Biochemist: A tyrosine on one of the strands stands out in this target, the alpha-amylase SusG-like C-terminal domain-containing protein from Hymenobacter.

The target sequence is: MHKLLLAEKRAYKQLLGARVGSAALRVGTPTAYSTANVCAFTKTAGSEQAFVVANVRNSTQAYPLPATLANTTWTYALTGGSFTLGTTLALPAYGYLVLKK

The starting antibody Fv is: VH: EVQLVESGGGLVQPGGSLKLSCAASGFTISNRWIHWVRQASGKGLEWVGRIKPKSDGSATAYAASMRGRLTISRDDSKNTAFLQMNSLKSDDTAMYYCVIALNSSFTQWGQGTLVTVSS VL: DIVMTQSPLSLSVTPGEPASISCRSSQSVEIGKNMNALEWYLQKPGQSPQPLIYLASNRFSGVPDRFSGSGSGTDFTLKIIRVEAEDAGTYYCMQNVQVPRTFGQGTRLEIK

The two are predicted to dock like this:
Amino acid sequence: MHKLLLAEKRAYKQLLGARVGSAALRVGTPTAYSTANVCAFTKTAGSEQAFVVANVRNSTQAYPLPATLANTTWTYALTGGSFTLGTTLALPAYGYLVLKK
Amino acid sequence: EVQLVESGGGLVQPGGSLKLSCAASGFTISNRWIHWVRQASGKGLEWVGRIKPKSDGSATAYAASMRGRLTISRDDSKNTAFLQMNSLKSDDTAMYYCVIALNSSFTQWGQGTLVTVSS
Amino acid sequence: DIVMTQSPLSLSVTPGEPASISCRSSQSVEIGKNMNALEWYLQKPGQSPQPLIYLASNRFSGVPDRFSGSGSGTDFTLKIIRVEAEDAGTYYCMQNVQVPRTFGQGTRLEIK
Repeated sequence: MHKLLLAEKRAYKQLLGARVGSAALRVGTPTAYSTANVCAFTKTAGSEQAFVVANVRNSTQAYPLPATLANTTWTYALTGGSFTLGTTLALPAYGYLVLKK
Repeated sequence: EVQLVESGGGLVQPGGSLKLSCAASGFTISNRWIHWVRQASGKGLEWVGRIKPKSDGSATAYAASMRGRLTISRDDSKNTAFLQMNSLKSDDTAMYYCVIALNSSFTQWGQGTLVTVSS
Repeated sequence: DIVMTQSPLSLSVTPGEPASISCRSSQSVEIGKNMNALEWYLQKPGQSPQPLIYLASNRFSGVPDRFSGSGSGTDFTLKIIRVEAEDAGTYYCMQNVQVPRTFGQGTRLEIK
């Protein structure tokens, strides 16, 4: 089983649920920020952005955020809660987030 | 040094109005969400509302108990956020904190400003 | 609104002994796979609140490793493995899964 593909499939399920409310997820231009252990990318359409980040490993990963994303504040794609990205993000085994702004 | 400083609290009569300020120094607020949280004496914390960055249309949200009586605003050129409170009641008496997240792991709180609503 | 319920509301602990504080939410605070929007704060006497834990289990920078958070879904725990005098204060959990953000009622920790 491809661990990267599994994590992408799980994040993709959340992406399908979020696409109704996000032009960035539907038609946005992707930018990759992946590491060996973490699949990460943004999608941008005009002023709208989405950020998807998924740990593809069965252990906790500390994902170093790119400078352009560090210290920025987003909302959870399916709820109204806020999340401020730091300089690192600790992701549990196979953990993932879908964020928008 | 990174600071948030609230001001504008004081004694006001029921039915009155008050405008609180939250001045930031050591960083810029233009890309930050600004929250207000209050705490009545000897009680717990209560989220009051927030305002998004101008780039997100400065959209606001408020706790249901406060809806219609509060307006949160920002002036990014002065690095300052505001909480306008109207139709104040005695149970609005509380310490009011301005809150933001700075860098990844931190929620920055001001020291608070006390609002007392009493005859 | 999501109701956050803490227990106990007060506890008194001898220095060096463990402390454990529970937080229960009226609905799930999960925001993604294995990701829970649950935060812990400490308010020391006479001070504004300070952050301790985010995403249920991650310590904020500068928080001693004697603090740990755990739990998922609706049930969460903050533990202090060896309480020190400086840990005295009121501990709050908070959900950030949806608007409005809501806090637990607080747990006052006193040092014997």

How should I read the results?

Structural biologist: Every structure and binding outcome is computed, not measured. Numbering is sequential along each chain. Antibody residues are marked heavy or light, and the rest belong to the target. Each variant is compared with the reference, the best design so far.

Biochemist: What does heavy L102V with light G32R/R101N do?

Structural biologist: The starting design has no reliable pose, so the old contacts are unknown. The variant underperforms in silico and is no better placed, leaving the cause open.

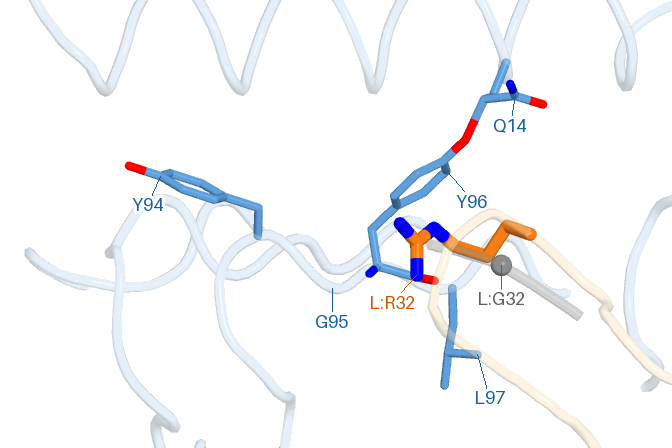
Light G32R near target Gln14 and Tyr94 to Leu97, with the old side chain gray, the new one orange and target residues blue. In every panel, a dashed line is a polar contact in that particular model; only those that persist from model to model count as bonds in the text.

Biochemist: And heavy S105D, in CDR-H3?

Structural biologist: Heavy Ser105 likewise has no assignable contacts. This is a large predicted gain and becomes the reference. The aspartate makes no lasting target contact, so it may act indirectly, perhaps by shaping the loop.

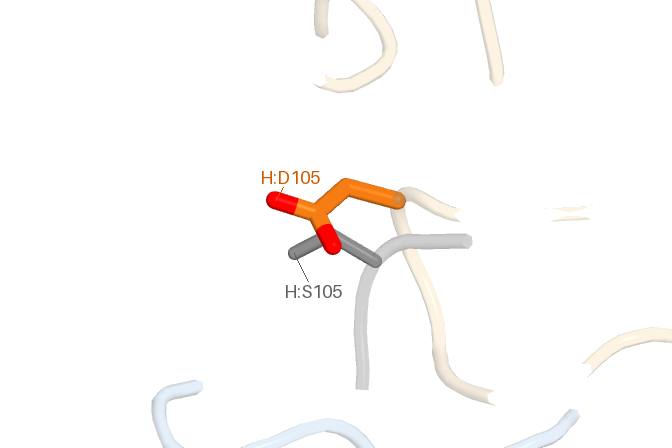
Heavy S105D, with no target residue close enough to draw.

Biochemist: What about light M35F, in CDR-L1?

Structural biologist: The methionine rests against Leu91, Pro92 and Leu97. The variant is predicted to bind more weakly, although phenylalanine keeps those neighbors and adds Gly95 and Tyr96. A rigid ring may fit this nonpolar patch less comfortably.

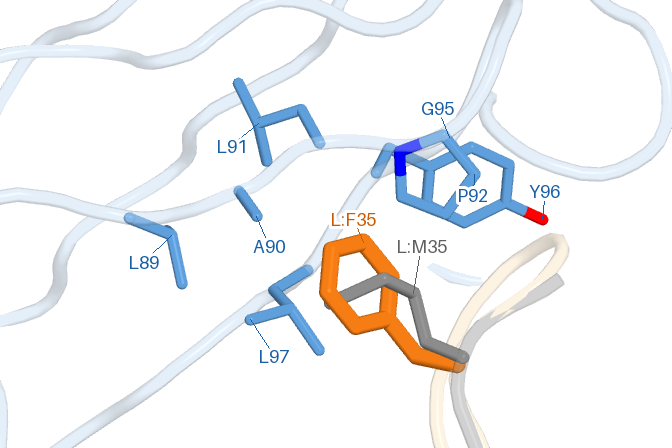
Light M35F among target Leu91, Pro92, Gly95, Tyr96 and Leu97.

Biochemist: Heavy A101D puts an acid in CDR-H3. What follows?

Structural biologist: The alanine only grazes Thr84. Predicted binding is essentially unchanged. Aspartate brushes Ser82 and Thr84, and a salt bridge from light Glu30 to Arg10 appears without net benefit.

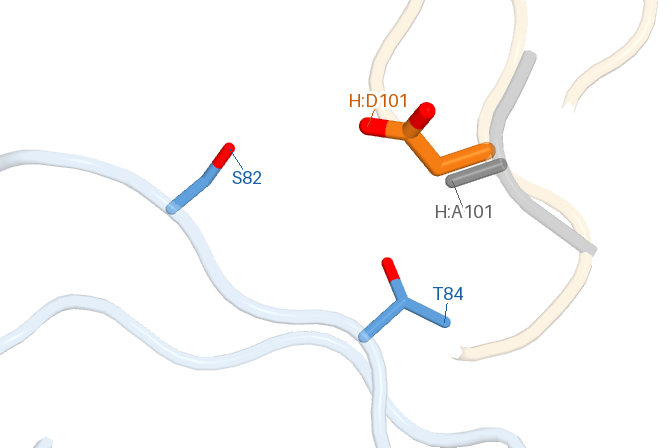
Heavy A101D beside target Ser82 and Thr84.

Biochemist: How does light V99P, in CDR-L3, fare?

Structural biologist: The valine skims Gly80. The variant outperforms in silico and becomes the reference. Proline settles against Gly80, and light Gln98 meets Thr79. The ring may hold the loop close to backbone left exposed by the glycine.

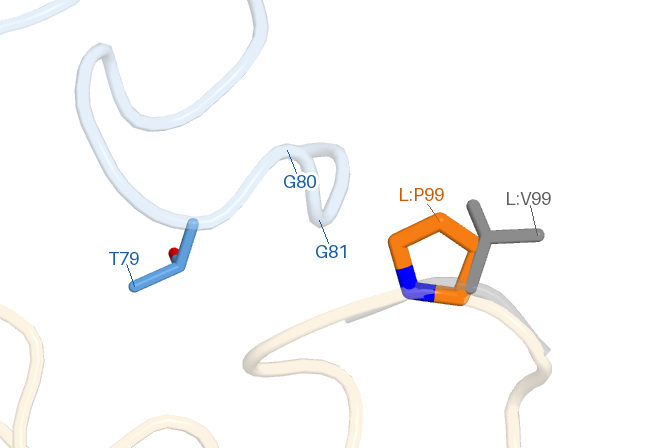
Light V99P beside target Thr79, Gly80 and Gly81.

Biochemist: And light K33R, in CDR-L1?

Structural biologist: The lysine lies against Tyr94 and Tyr96, near the similarly charged Arg10. The prediction is level. Arginine keeps both tyrosines and forms a salt bridge with Glu8, which apparently adds little.

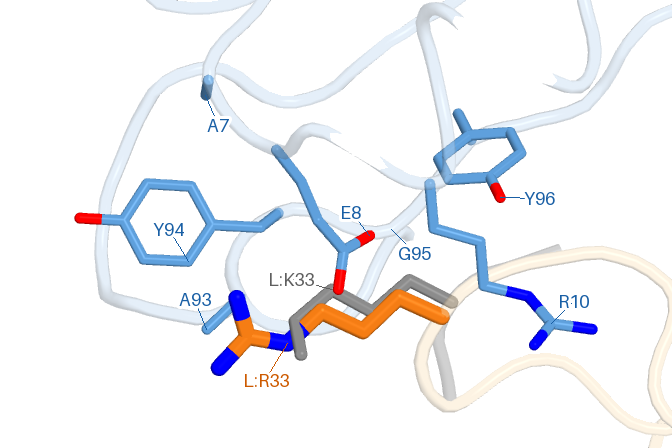
Light K33R near target Glu8, Arg10, Tyr94 and Tyr96.

Biochemist: What about light N58D, in CDR-L2?

Structural biologist: The asparagine just reaches Ala90. Predicted binding holds steady. Aspartate has no persistent contact, suggesting a peripheral position.

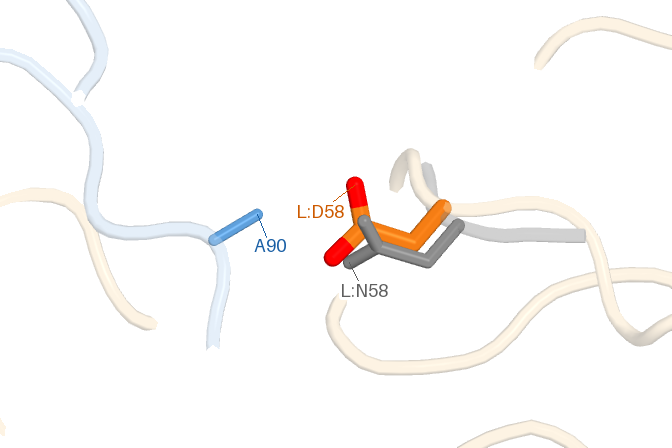
Light N58D near target Ala90.

Biochemist: And the framework substitution light Y54K?

Structural biologist: The tyrosine has no consistent target contact. The result is a predicted loss. Lysine grazes Phe83 and Thr84, while heavy Ser104 loses its Phe83 packing and its backbone hydrogen bond with Thr84. The tyrosine may therefore support CDR-H3.

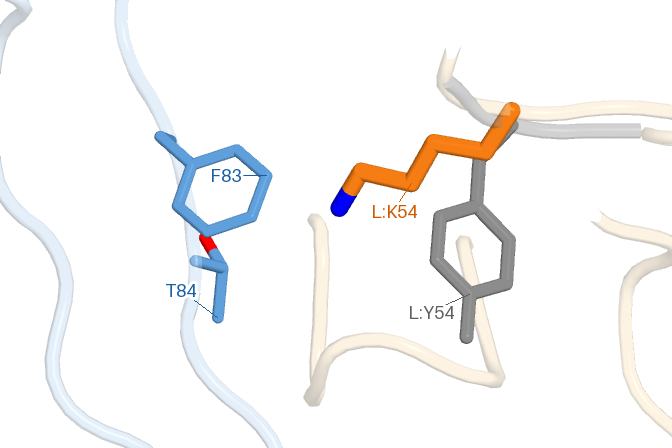
Light Y54K near target Phe83 and Thr84.

Biochemist: What happens with heavy L102V/S104L and light P99L?

Structural biologist: Heavy Leu102 brushes Asn71 and Thr84, heavy Ser104 touches Phe83 and bonds backbone to backbone with Thr84, and light Pro99 sits on Gly80. The variant is predicted to bind far more weakly. Heavy Val102 loses contact, heavy Leu104 meets Phe83 and Thr84 without the hydrogen bond, and light Leu99 only skims Gly80. Any of these could contribute.

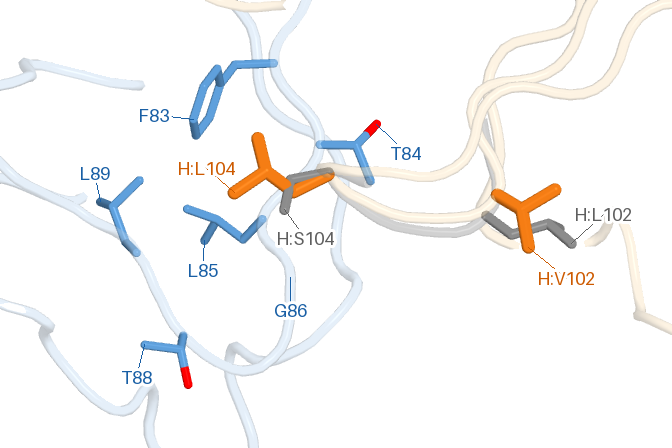
Heavy L102V/S104L near target Phe83 to Gly86.

Biochemist: And heavy S104L alone?

Structural biologist: From the same serine contacts with Phe83 and Thr84, it underperforms in silico, though less severely. Leucine keeps Phe83 but loses the Thr84 bond, so its bulk probably disturbs the backbone pairing.

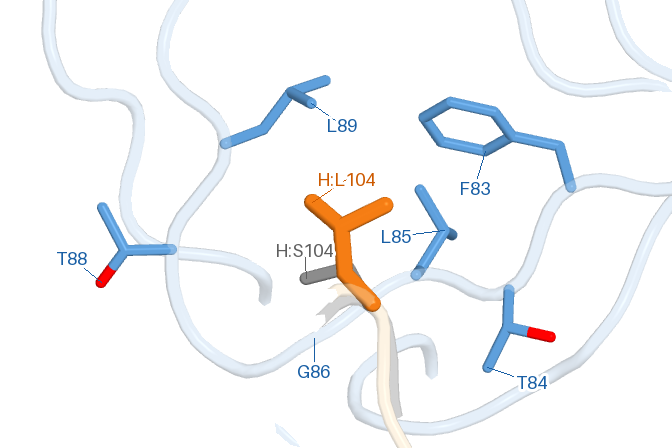
Heavy S104L beside target Phe83, Thr84 and Gly86.

Biochemist: What does light M35H do?

Structural biologist: It replaces the methionine on Leu91, Pro92 and Leu97, with no clear predicted change. Histidine hydrogen-bonds to Tyr76 and lies against Tyr76, Phe83 and Leu97. These new partners may offset the lost ones, so a ring can be accommodated here.

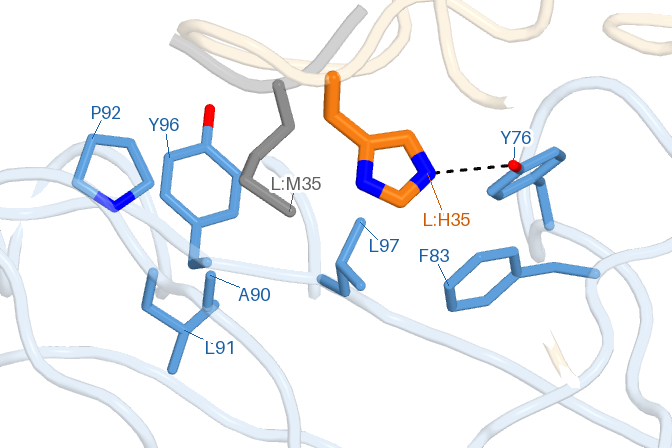
Light M35H among target Tyr76, Phe83, Leu91, Pro92 and Leu97.

Biochemist: How about heavy L102F/S104V with light K33R?

Structural biologist: Heavy Leu102 grazes Asn71 and Thr84, heavy Ser104 engages Phe83 and Thr84, and light Lys33 lies on Tyr94 and Tyr96. Together the substitutions give a predicted loss. Those contacts all survive, including the backbone bond, so they don't explain it. Light K33R is neutral alone, which points tentatively to the heavy pair.

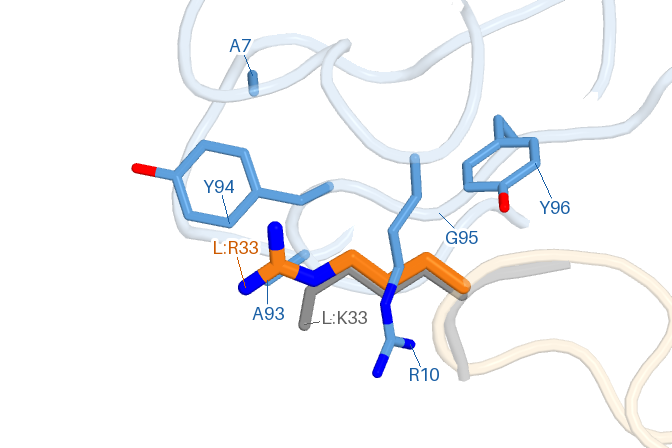
Light K33R near target Arg10, Tyr94 and Tyr96.

Biochemist: And heavy N31H with light L55I/N96K?

Structural biologist: Heavy Asn31 brushes Asn71, light Leu55 rests on Phe83, and light Asn96 hydrogen-bonds to the side chain and backbone of Ser82. The variant underperforms badly in silico. Histidine loses contact, isoleucine keeps Phe83, and lysine merely grazes Tyr76, Gly81 and Ser82. The missing Ser82 bonds are a plausible cause, though not an isolated one.

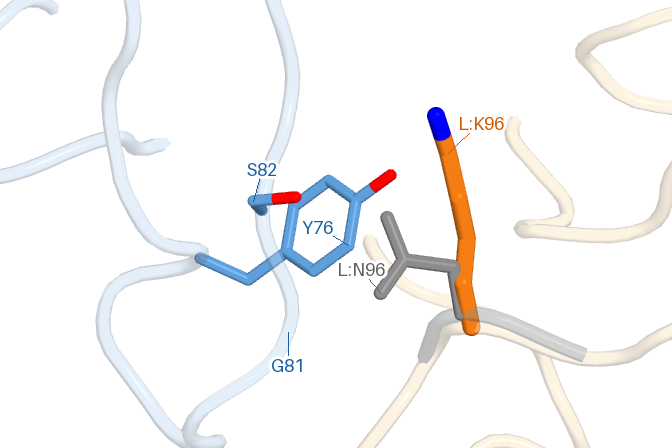
Light N96K near target Tyr76, Gly81 and Ser82.

Biochemist: What about light I31V/N34G/V97A?

Structural biologist: Light Ile31 contacts Tyr76 and Leu97. Light Asn34 touches Pro92 and bonds to the Ala93 backbone. Light Val97 leans on Thr79, and its backbone bonds to Thr79 and Gly81. The variant is predicted to bind more tightly and becomes the reference.

Valine adds Thr79, glycine retains only a faint Pro92 contact, and alanine keeps just the backbone bonds. Light Lys33 gains Gly95 packing and a backbone bond with Tyr96, and light Pro99 reaches Gly81. Smaller side chains may let the loops sit closer, but the credit belongs to the set.

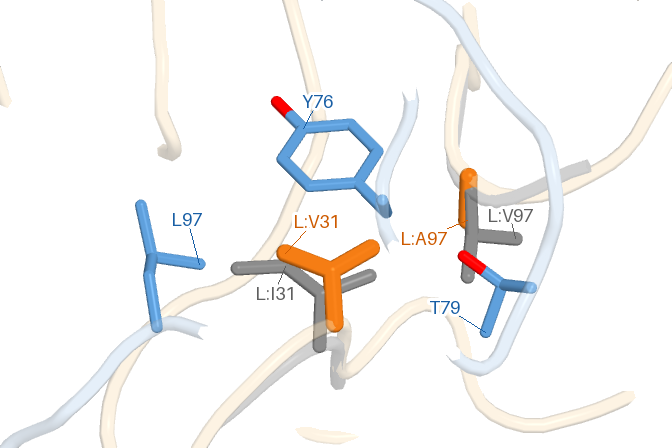
Light I31V/V97A near target Tyr76, Thr79 and Leu97.

Biochemist: And heavy N103Y with light K33R/M35F?

Structural biologist: Heavy Asn103 touches Gly86, light Lys33 runs along Tyr94 to Tyr96, and light Met35 covers Leu91, Pro92 and Leu97. The prediction is about even. Tyrosine shifts to Asn71, arginine keeps the lysine's contacts but nears Arg10, and phenylalanine adds Leu89 and Tyr96. The earlier cost of light M35F may be offset here or depend on its surroundings.

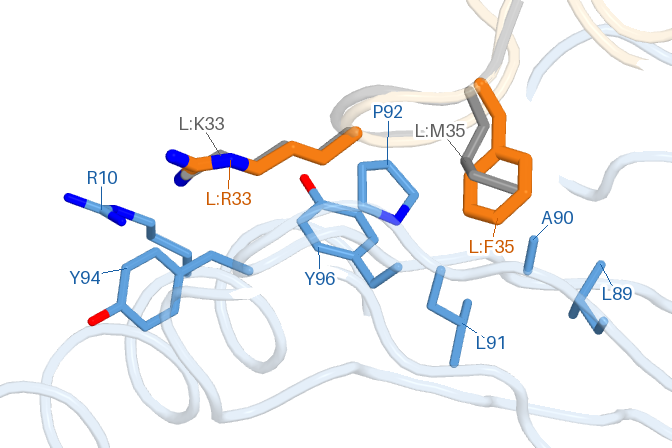
Light K33R/M35F near target Arg10, Leu89, Leu91, Pro92, Tyr94 and Tyr96.

Biochemist: How does light G32D fare?

Structural biologist: The glycine skims Tyr96 and Leu97. The variant is predicted to bind more weakly, even though aspartate presses against both and bonds to the Val98 backbone. Desolvating the charge or losing glycine's backbone freedom may cost more than those contacts return.

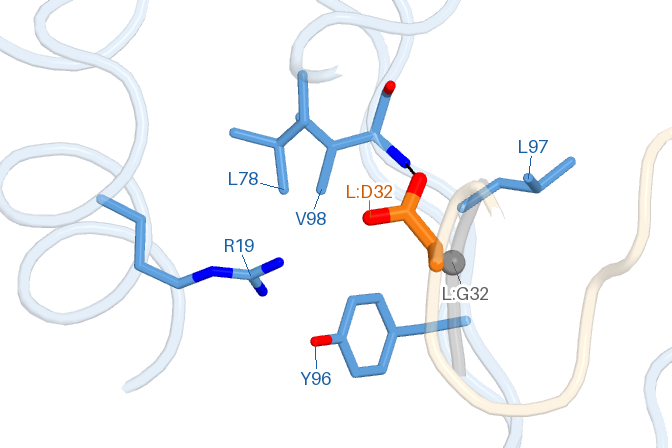
Light G32D beside target Tyr96, Leu97 and Val98.

Biochemist: What does light A37I do in CDR-L1?

Structural biologist: The alanine sits against Tyr76. This is a large predicted loss. Isoleucine still touches Tyr76, but heavy Asn103 and Ser104 lose Gly86, and light Pro99 loses Gly81. The branched side chain probably wedges the surfaces apart.

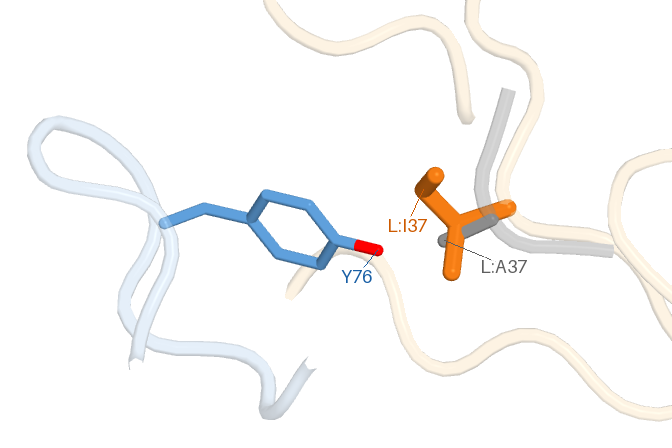
Light A37I against target Tyr76.

Biochemist: And light K33G?

Structural biologist: The lysine lies along Tyr94, Gly95 and Tyr96, pairing with the Tyr96 backbone. Predicted binding is much the same. Glycine gives up the packing but keeps the hydrogen bond, suggesting the side chain is dispensable.

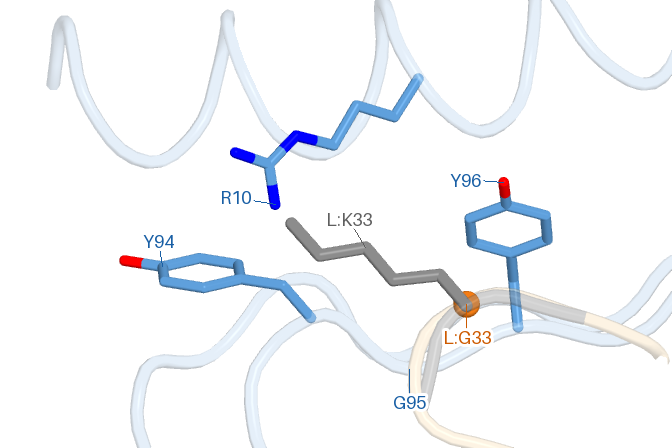
Light K33G near target Tyr94, Gly95 and Tyr96.

Biochemist: Which design is best overall?

Structural biologist: The one carrying heavy S105D and light I31V/N34G/V97A/V99P. It has a confidently modelled interface and is predicted to bind far more tightly than the start.

Its sequence is: VH: EVQLVESGGGLVQPGGSLKLSCAASGFTISNRWIHWVRQASGKGLEWVGRIKPKSDGSATAYAASMRGRLTISRDDSKNTAFLQMNSLKSDDTAMYYCVIALNSDFTQWGQGTLVTVSS VL: DIVMTQSPLSLSVTPGEPASISCRSSQSVEVGKGMNALEWYLQKPGQSPQPLIYLASNRFSGVPDRFSGSGSGTDFTLKIIRVEAEDAGTYYCMQNAQPPRTFGQGTRLEIK

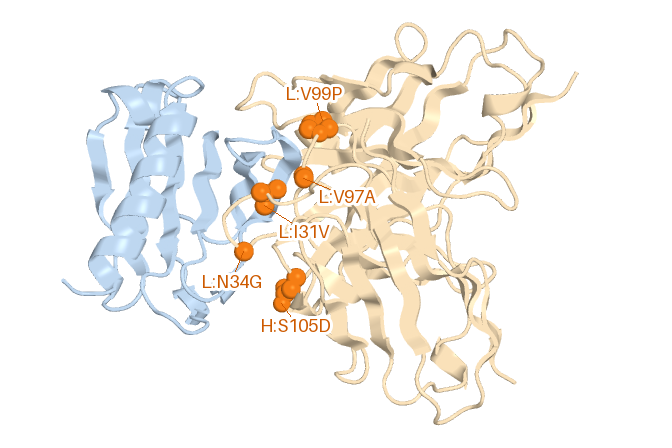
The final complex, with the target pale blue, the antibody pale orange and side chains that differ from the start as orange spheres.

Biochemist: So what does this target want?

Structural biologist: The predictions favor close backbone pairing, from heavy Ser104 to Thr84, light Ala97 to Gly81, and light position 33, whose side chain can vary, to Tyr96. They favor compact residues around it: alanine at light 37 against Tyr76, proline at light 99 over Gly80 and Gly81, glycine at light 32 and serine at heavy 104.

Light Val31, Met35 and Leu55 cover the hydrophobic surface of Tyr76, Phe83, Leu91, Pro92 and Leu97. Heavy Trp33 lies over Thr73, Thr75 and Ser82, while light Asn96 and Arg101 hydrogen-bond to Ser82, though these three are never tested singly. Heavy Asp105 and light Tyr54 appear to help indirectly.

The predictions argue against bulk at light 37 or heavy 104, an acid at light 32 and lysine at light 54, and they show no reward for salt bridges to Glu8 or Arg10.